# Reshaping a nanobody against a response regulatory domain

Our target was a response regulatory domain-containing protein from a Verrucomicrobiota bacterium.

Target sequence: MSDHILVVDDEAPTRELLSIYFKRRGCTVSTASTGADALRLVNELPIHLVILDINLGEKASGLDLLEPIKKSRPNVPIILFSGIGLDEKTLQEARQKGAVGYLNKTQPLDQMWAEVQRALHV

Starting nanobody, numbered sequentially along the chain: QVQLQESGGGLVQAGGSLRLSCVASGRSSSMIQTVWFRQAPGKERKFVAAIYGDTGIYAESVKGRFTISRDNAKNTVHLQMNSLKPEDTAVYYCHSDLRYETGSYWGKGTQVTVSS

Structure prediction before any mutation:
């Protein structure tokens, strides 16, 4: 039985890249391009971990999804993923809302994989 | 203003090689990730290869034949395409997120035609 990762990002290239990467690591992968799709999939599928882009387009922030996802699935770890740096206030808000980790898109994929493995084993 | 430009396409015989380039210009020079897609006439755009940091990721149909690489000094990503087949015929697009930008960018595409 493989771990099931949900990748939430509004950019198709990122969703496809991460999907291929995690599948080759032996995971099952689902993707969502919107917050609405992410919430639906979290409720419909046996998701074990969520990778959540903070920037989901002009009207949506991944930070706003932390609380609804944790309410629906309190035991599913959420790792935030961003192409820009986050200030300490935003990082503290993310932790308070239930994020278990944060990754910058400029970090190597091996670092992302290590964070995923850590979050799955807690 | 930031722009992506693909180059290096053209007509080549089956079994031949081409080297595509994707160059980012404008105020930002750091590419966070770069993805190549291709689109054959009347077909959906399909993932070809991506580079994320130093790691290349490939579609199964091109693995072993294509190599993606980055030249940070020139802010350029290359796609080396070897052992080309007629089914590789398509317009190739690059897409990239850039550091310090909130959006993403697409190039206008470069035609690759592989004849038998």
């Amino acid at each position: 039985m493989s771990d099931h990762i949900l990748v939430v990002d509004d950019e198709a290239p990122t969703r496809e890249l991460l999907s291929i990467y995690f599948k080759r690591r032996g995971c099952t992968v689902s993707t969502a391009s919107t917050g609405a799709d992410a919430l639906r999939l979290v409720n419909e599928l046996p998701i074990h971990l969520v990778i959540l882009d903070i920037n989901l387009g002009e009207k949506a922030s991944g930070l706003d999804l932390l609380e609804p996802i944790k309410k629906s699935r309190p035991n599913v770890p959420i790792i935030l993923f961003s192409g820009i740096g986050l200030d300490e206030k935003t990082l503290q808000e993310a932790r308070q809302k239930g994020a278990v980790g944060y990754l910058n898109k400029t970090q190597p994929l091996d670092q992302m994989w290590a964070e995923v493995q850590r979050a799955l084993h807690v | 203003q930031v722009q992506l430009q693909e180059s290096g396409g053209g007509l080549v015989q089956a079994g031949g090689s081409l080297r595509l380039s994707c160059v980012a210009s404008g105020r930002s020079s750091s590419m966070i990730q770069t993805v190549w897609f291709r689109q054959a006439p009347g077909k959906e755009r399909k993932f070809v290869a991506a580079i994320y940091g130093d790691t290349g990721i490939y579609a199964e149909s091109v693995k072993g034949r294509f190599t993606i690489s980055r030249d940070n000094a020139k802010n350029t990503v290359h796609l080396q395409m070897n052992s080309l087949k007629p089914e590789d015929t398509a317009v190739y697009y690059c897409h990239s997120d850039l550091r310090y930008e909130t959006g993403s960018y697409w190039g206008k595409g470069t035609q690759v035609t592989v004849s038998s």

Every structure here, and every gain, loss or tie, was computed rather than measured.

## Step 1: I32M/E101I

We began in two of the binder's loops. I32, in CDR1, rested against target T106, while E101, in CDR3, only grazed target I84. Predicted binding after the two replacements was reduced, so the starting design stayed.

The variant could not be placed reliably on the target. Flexible methionine may have fitted less well than branched isoleucine, but we could not separate its effect from that of E101I.

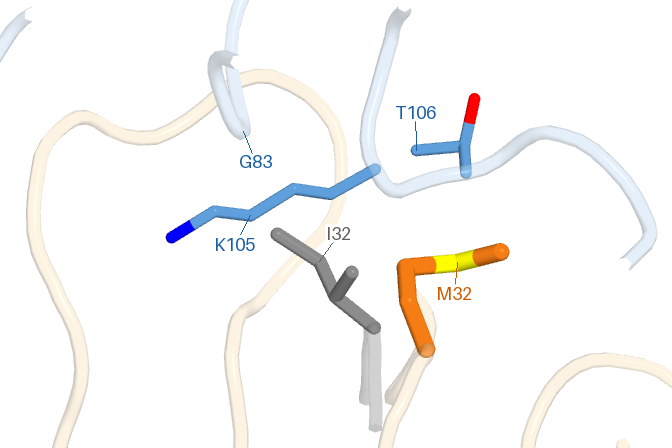
I32M near target G83, K105 and T106, with the old side chain in gray, the new one in orange and target residues in blue. Dashes in these pictures mark polar contacts in a single prediction; the text follows the consensus of the predictions, so the two can differ.

## Step 2: I57V

Next came binder I57, in CDR2, which sat among target L17, I20, Y21 and L109. For valine, the predicted outcome was essentially no change in affinity, and isoleucine remained.

The shorter side chain still reached target L17 and I20 but let go of Y21 and L109. Apparently, partial coverage of this hydrophobic patch served about as well.

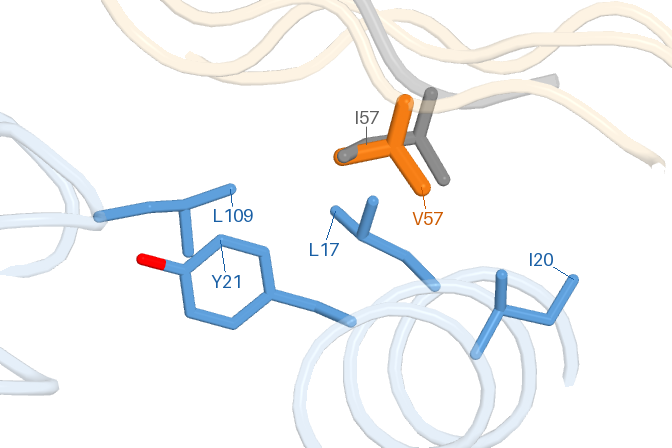
I57V with target L17, I20, Y21 and L109.

## Step 3: L98F

Over in CDR3, binder L98 had no lasting contact with the target. With phenylalanine there, the computed binding outlook was likely neutral, and the replacement was set aside.

The variant's position on the target was uncertain, so we could not tell whether the ring found anything to touch.

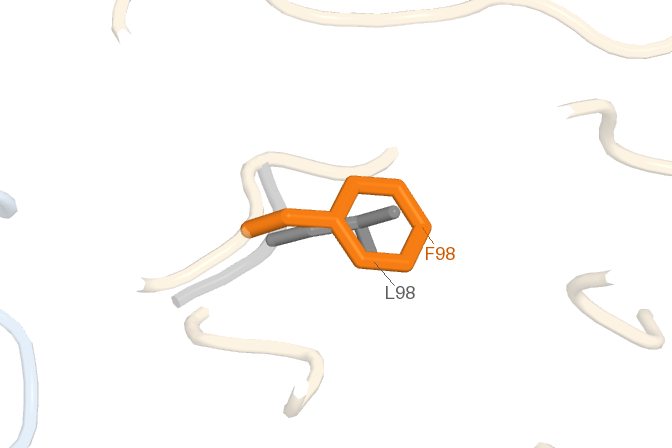
L98F, with no target residue near enough to show.

## Step 4: A50P/Y58F

Back in CDR2, binder A50 brushed target L17, and the backbone of binder Y58 hydrogen-bonded to target R24. Modeling suggested that this pair loosened binding relative to the best design so far, and neither replacement was kept.

No dependable arrangement of the complex emerged. Proline restricts the backbone and removes its amide hydrogen, so it may have disturbed the strand, though losing the tyrosine hydroxyl could also have mattered.

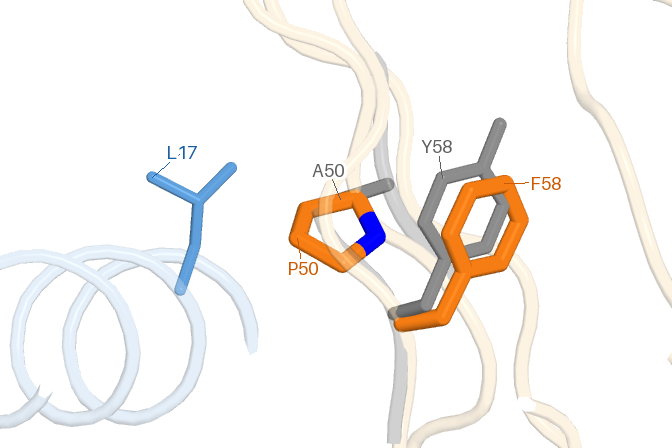
A50P/Y58F laid onto the earlier design's pose, beside target L17.

## Step 5: Y52N/I57L

Staying in CDR2, binder Y52 lay against target L17, K105 and L109 and hydrogen-bonded to the K105 backbone. Binder I57 touched target L17, I20, Y21 and L109. Predicted binding after these replacements improved, making this the best design so far.

N52 kept only target L109, while L57 covered I20, Y21 and R24. Binder Q33 now reached target L17. Target R24 lost its salt bridge with binder E60, but also its closeness to the positive binder K63. Perhaps a smaller residue at 52 and different branching at 57 let the surfaces settle together differently, but neither replacement could claim the credit alone.

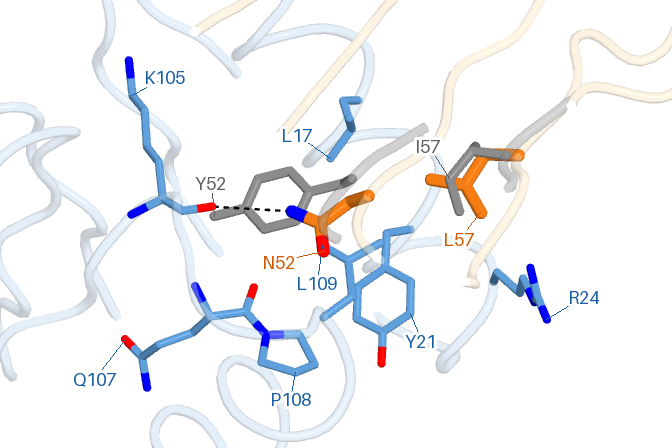
Y52N/I57L among target L17, Y21, R24, K105, Q107, P108 and L109.

## Step 6: L98F

On this new background, binder L98 in CDR3 still had no steady partner, and it again became phenylalanine. The prediction was no real change in affinity, so leucine stayed.

The ring found no steady partner either. Extra hydrophobic surface probably offered little where it did not meet the target.

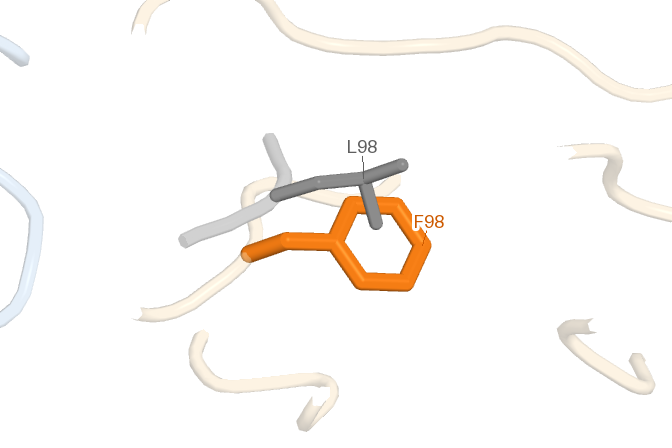
L98F, with no target residue within drawing range.

## Step 7: Q33V/N52Y

Binder Q33, in CDR1, leaned on target L17, and N52, in CDR2, on target L109. With valine and tyrosine in their places, the computed outlook for binding was likely negative, and the pair was dropped.

The complex was too uncertain to read contacts from. Tyrosine had fitted at 52 in the starting design, so it may have suited its new neighbors less well, or the polar glutamine may have been missed.

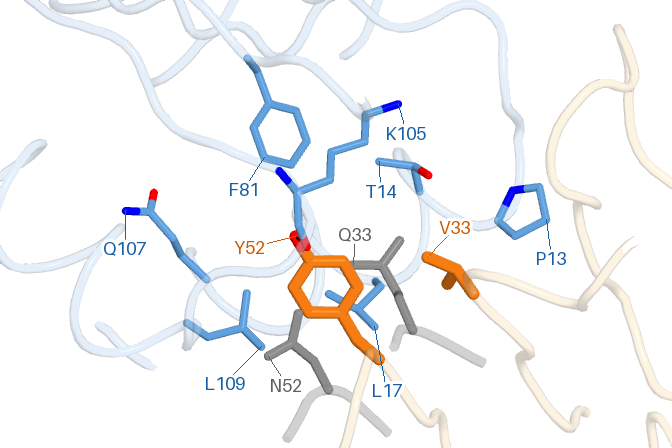
Q33V/N52Y with nearby target residues, including P13, T14, L17, K105 and L109.

## Step 8: I32T/A50I

At this point, binder I32 in CDR1 touched target T106, and A50 in CDR2 sat against target L17. Modeling suggested that the two replacements greatly loosened binding, and the best design so far stood.

The variant had no trustworthy placement. Isoleucine could have crowded a space suited to alanine, and threonine could have weakened the nonpolar contact at 32. Neither was tested alone.

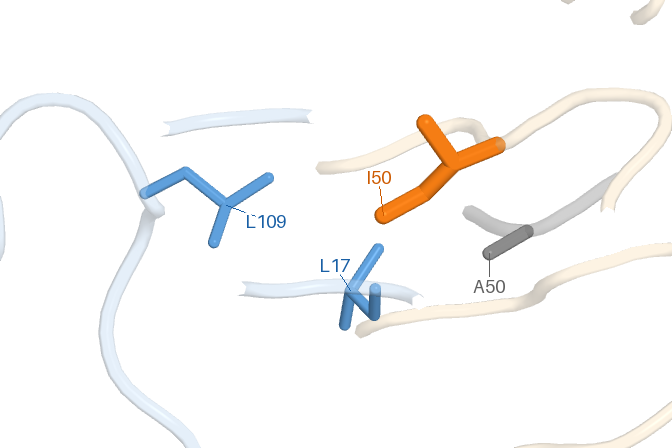
A50I with target L17 and L109.

## Step 9: T102P

Binder T102, in CDR3, lay against target I84. After its replacement by proline, predicted binding was about unchanged, and threonine was retained.

Proline made no persistent contact with the target. That suggested that the I84 contact was worth little, or that a stiffer loop made up for its loss.

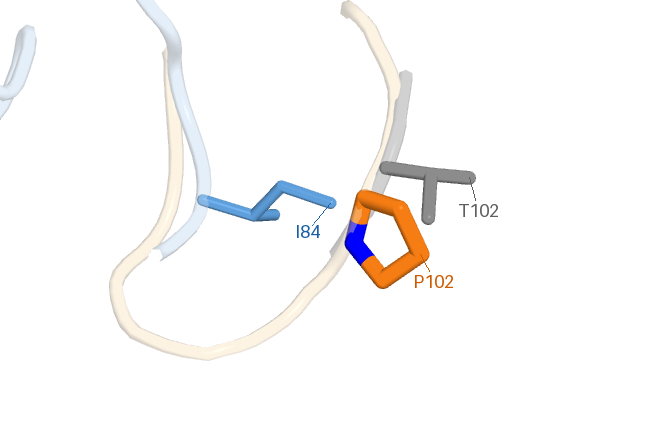
T102P beside target I84.

## Step 10: Y100G

Nearby in CDR3, binder Y100 made no consistent target contact. For glycine, which removed the whole side chain, the predicted outcome was much the same affinity. The replacement was not adopted.

Glycine also stayed clear of the target, so the ring had probably contributed little to the interface.

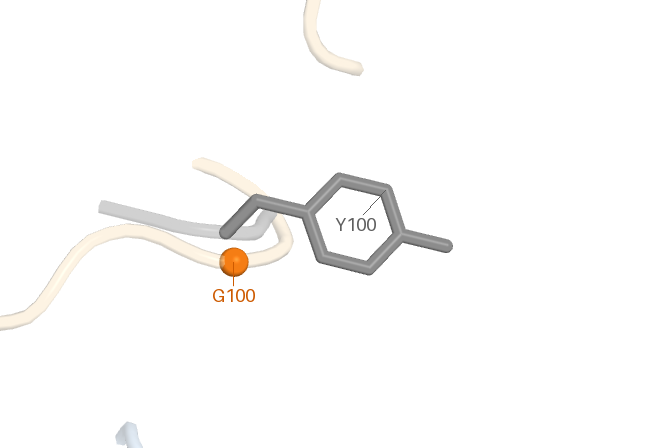
Y100G, with no target residue close enough to appear.

## Step 11: G53Y/T102P

Binder G53, in CDR2, had no stable contact with the target, while T102, in CDR3, touched target I84. The computed binding outlook for this pair was strongly positive, and the large gain made it the best design so far.

Y53 lay along target T106, Q107 and P108 and hydrogen-bonded to the T106 backbone. Binder Q33 gained a hydrogen bond to the backbone of target K105, while P102 only skimmed target I84. Remember that T102P alone had been neutral. That pointed to the tyrosine, which probably suited this target loop by offering both a broad face and a hydrogen bond.

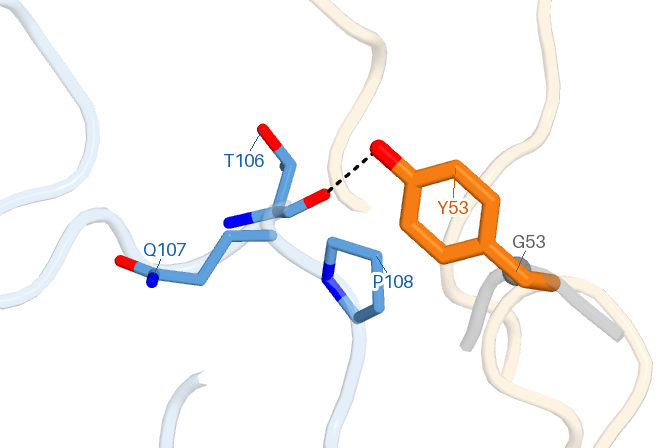
G53Y with target T106, Q107 and P108.

## Step 12: D97R

Binder D97, in CDR3, made only glancing contact with target T14 and T106, and arginine reversed its charge. The modeled complex suggested tighter binding, and this became the best design so far.

R97 formed a salt bridge with target E11 and lay against K105, despite their like charges. Binder T55 picked up target Y21, while binder Q33 lost its bond to target K105 and binder A50 its contact with target L17. A long, positive side chain reaching the glutamate plausibly outweighed those costs.

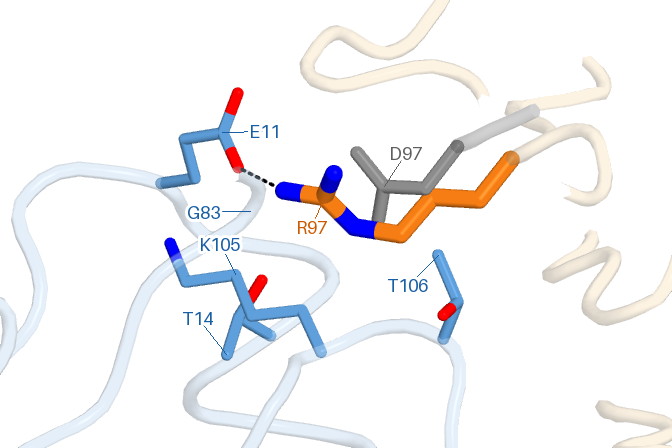
D97R among target E11, T14, G83, K105 and T106.

## Step 13: Q33T

Returning to CDR1, binder Q33 was resting on target L17. With threonine there, binding was predicted to stay about level, and glutamine remained.

T33 touched the same leucine, although binder L57 lost contact with it. A shorter polar side chain seemed able to do much the same job.

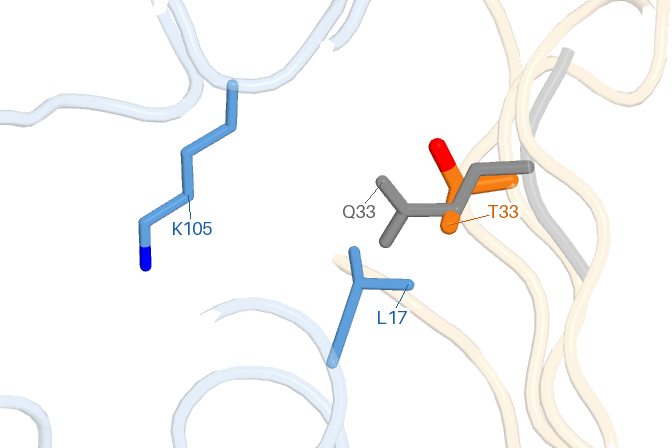
Q33T with target L17 and K105.

## Step 14: P102S

Binder P102, in CDR3, now sat against target I84. For serine, the predicted outcome was no appreciable change in affinity, so proline stayed.

S102 touched both G83 and I84 of the target. With threonine, proline and serine all faring alike, this position appeared tolerant of small residues.

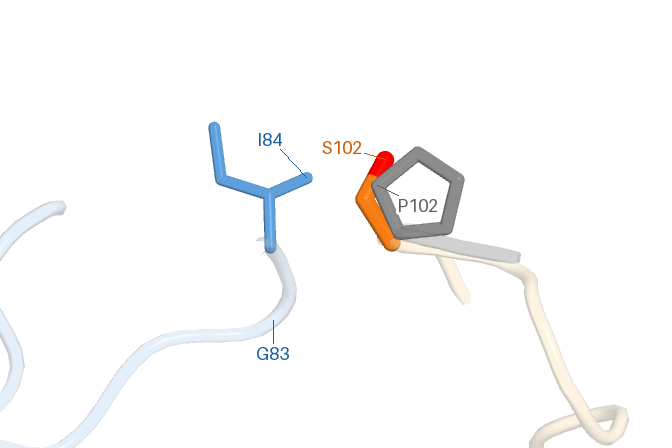
P102S beside target G83 and I84.

## Step 15: R97W/P102S

Within CDR3, binder R97 paired with target E11 and lay beside K105, while P102 touched target I84. The computed outlook for replacing both was likely negative, and the best design so far was kept.

W97 contacted target G83, K105 and T106, but the salt bridge was gone, and S102 only brushed target I84. Binder A50 regained target L17, while binder T55 and L57 lost target Y21 and L17, respectively. Because P102S alone had been neutral, tryptophan was the likely cause: aromatic packing apparently could not make up for the charge pair.

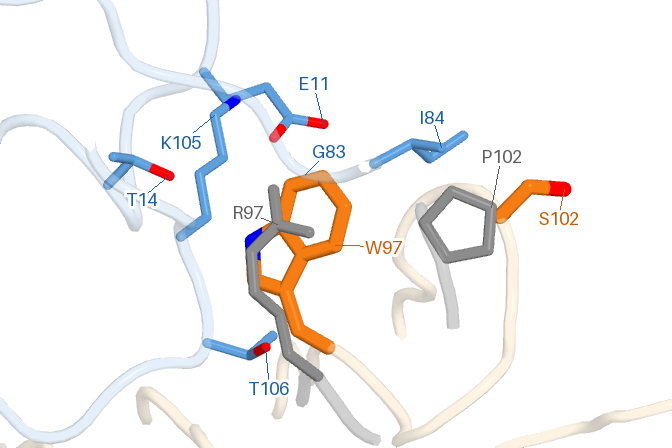
R97W/P102S among target E11, T14, G83, I84, K105 and T106.

## Step 16: G56L/S104V

Binder G56, in CDR2, hydrogen-bonded through its backbone to target R24, and S104, in CDR3, hydrogen-bonded to target E11. The modeled complex suggested that these replacements loosened binding, and neither was carried forward.

L56 preserved the backbone bond, but V104, lacking a hydroxyl, scarcely met target E11. Binder V35, N52 and L57 also lost contact with target P13, P108 and L17, respectively. The missing hydrogen bond was a plausible cause, although giving up glycine's flexibility may also have shifted the fit.

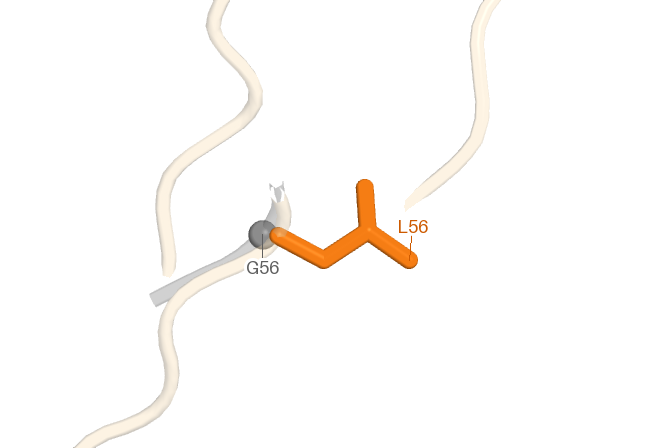
G56L, with no target residue near enough to be drawn.

## Step 17: L98T

Binder L98, in CDR3, by now lightly touched target T106. Predicted binding after its replacement by threonine was essentially unchanged, and leucine stayed.

T98 touched target T106 just as lightly, and binder N52 lost contact with target P108. Since neither an aromatic nor a small polar residue had made a difference, position 98 seemed peripheral.

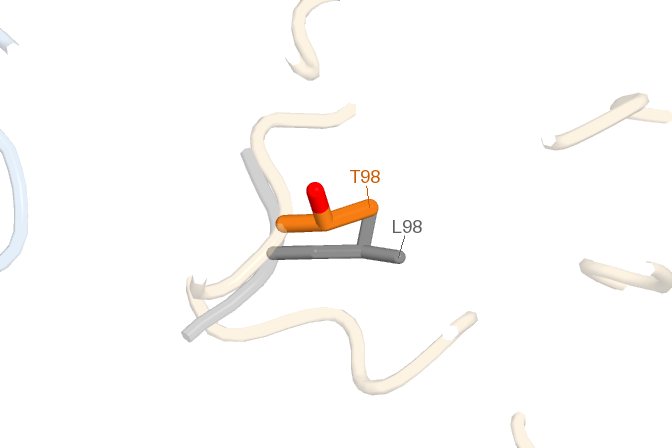
L98T, with no target residue close enough to include.

## Step 18: Y53L/L57K

In CDR2, binder Y53 covered target T106, Q107 and P108 and bonded to the T106 backbone. Binder L57 nestled among target L17, I20, Y21 and R24. The predicted outcome of this pair was a large loss of affinity, and it was discarded.

No reliable complex was obtained, so we had only chemistry to reason from. Leucine lacked tyrosine's flat ring and hydroxyl, while lysine would have brought positive charge to a hydrophobic patch beside target R24. Either or both could have been responsible.

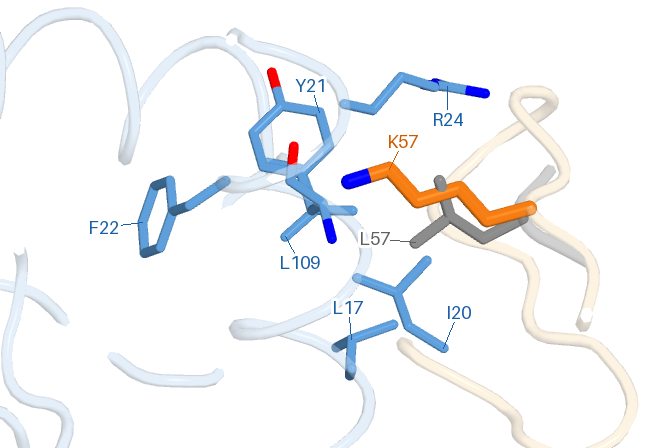
L57K laid onto the earlier design's pose, with target L17, I20, Y21, F22, R24 and L109.

## Step 19: E101Q

Binder E101, in CDR3, just grazed target G83 and T106. With glutamine, the computed binding outlook was likely neutral, and glutamate remained.

Q101 made the same faint contacts, while binder T55 slipped away from target Y21. The negative charge here apparently mattered little.

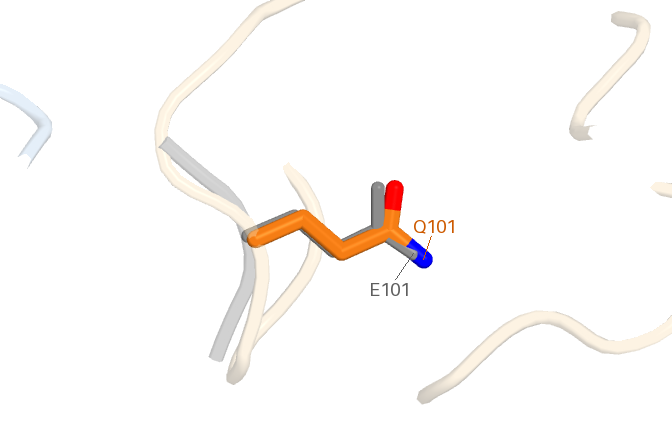
E101Q, with no target residue near enough to display.

## What this target wants from a binder

The best design overall came from step 12 and carried Y52N/G53Y/I57L/D97R/T102P. It was predicted to bind far better than the starting nanobody, and its interface was modeled with confidence.

Final sequence: QVQLQESGGGLVQAGGSLRLSCVASGRSSSMIQTVWFRQAPGKERKFVAAINYDTGLYAESVKGRFTISRDNAKNTVHLQMNSLKPEDTAVYYCHSRLRYEPGSYWGKGTQVTVSS

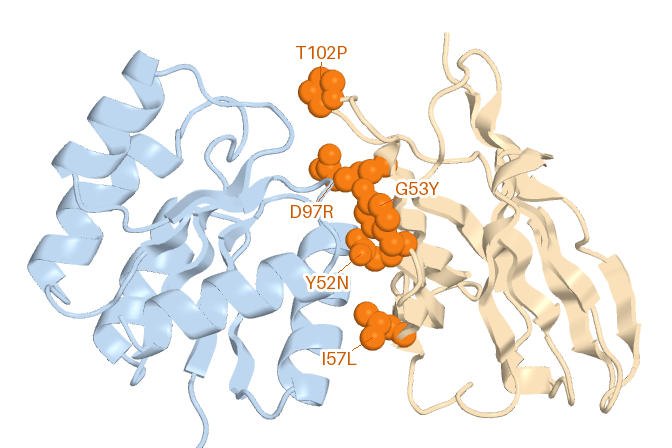
The whole final complex, with the target in pale blue, the binder in pale orange and side chains that differ from the start as orange spheres.

So what should you take away? Along the target loop from T106 to P108, the predictions favored tyrosine at binder position 53, combining ring packing with a hydrogen bond to the target backbone. Beside it, the small, polar binder N52 bonded to the backbones of target Q107 and L109. On the helical patch of target L17, I20 and Y21, they favored an aliphatic residue at binder position 57, although leucine's gain came only together with N52.

Around target E11, they favored a positive partner and a hydrogen-bond donor, binder R97 and S104. Binder I32 and Q33 supported the interface at target T106 and L17, and the G56 backbone met target R24. Binder V35, F37, H95 and W106 surrounded target P13, and F47 covered target E16 and I20, but those five residues were never varied.

The predictions argued against trading binder R97 for an aromatic ring. Less certainly, because these replacements came in pairs, they disfavored proline or bulk at 50, leucine at 53, lysine at 57, replacing I32 and removing the hydroxyl at 104. Single replacements at binder positions 98, 100, 101 and 102, on the fringe of the interface, made little predicted difference.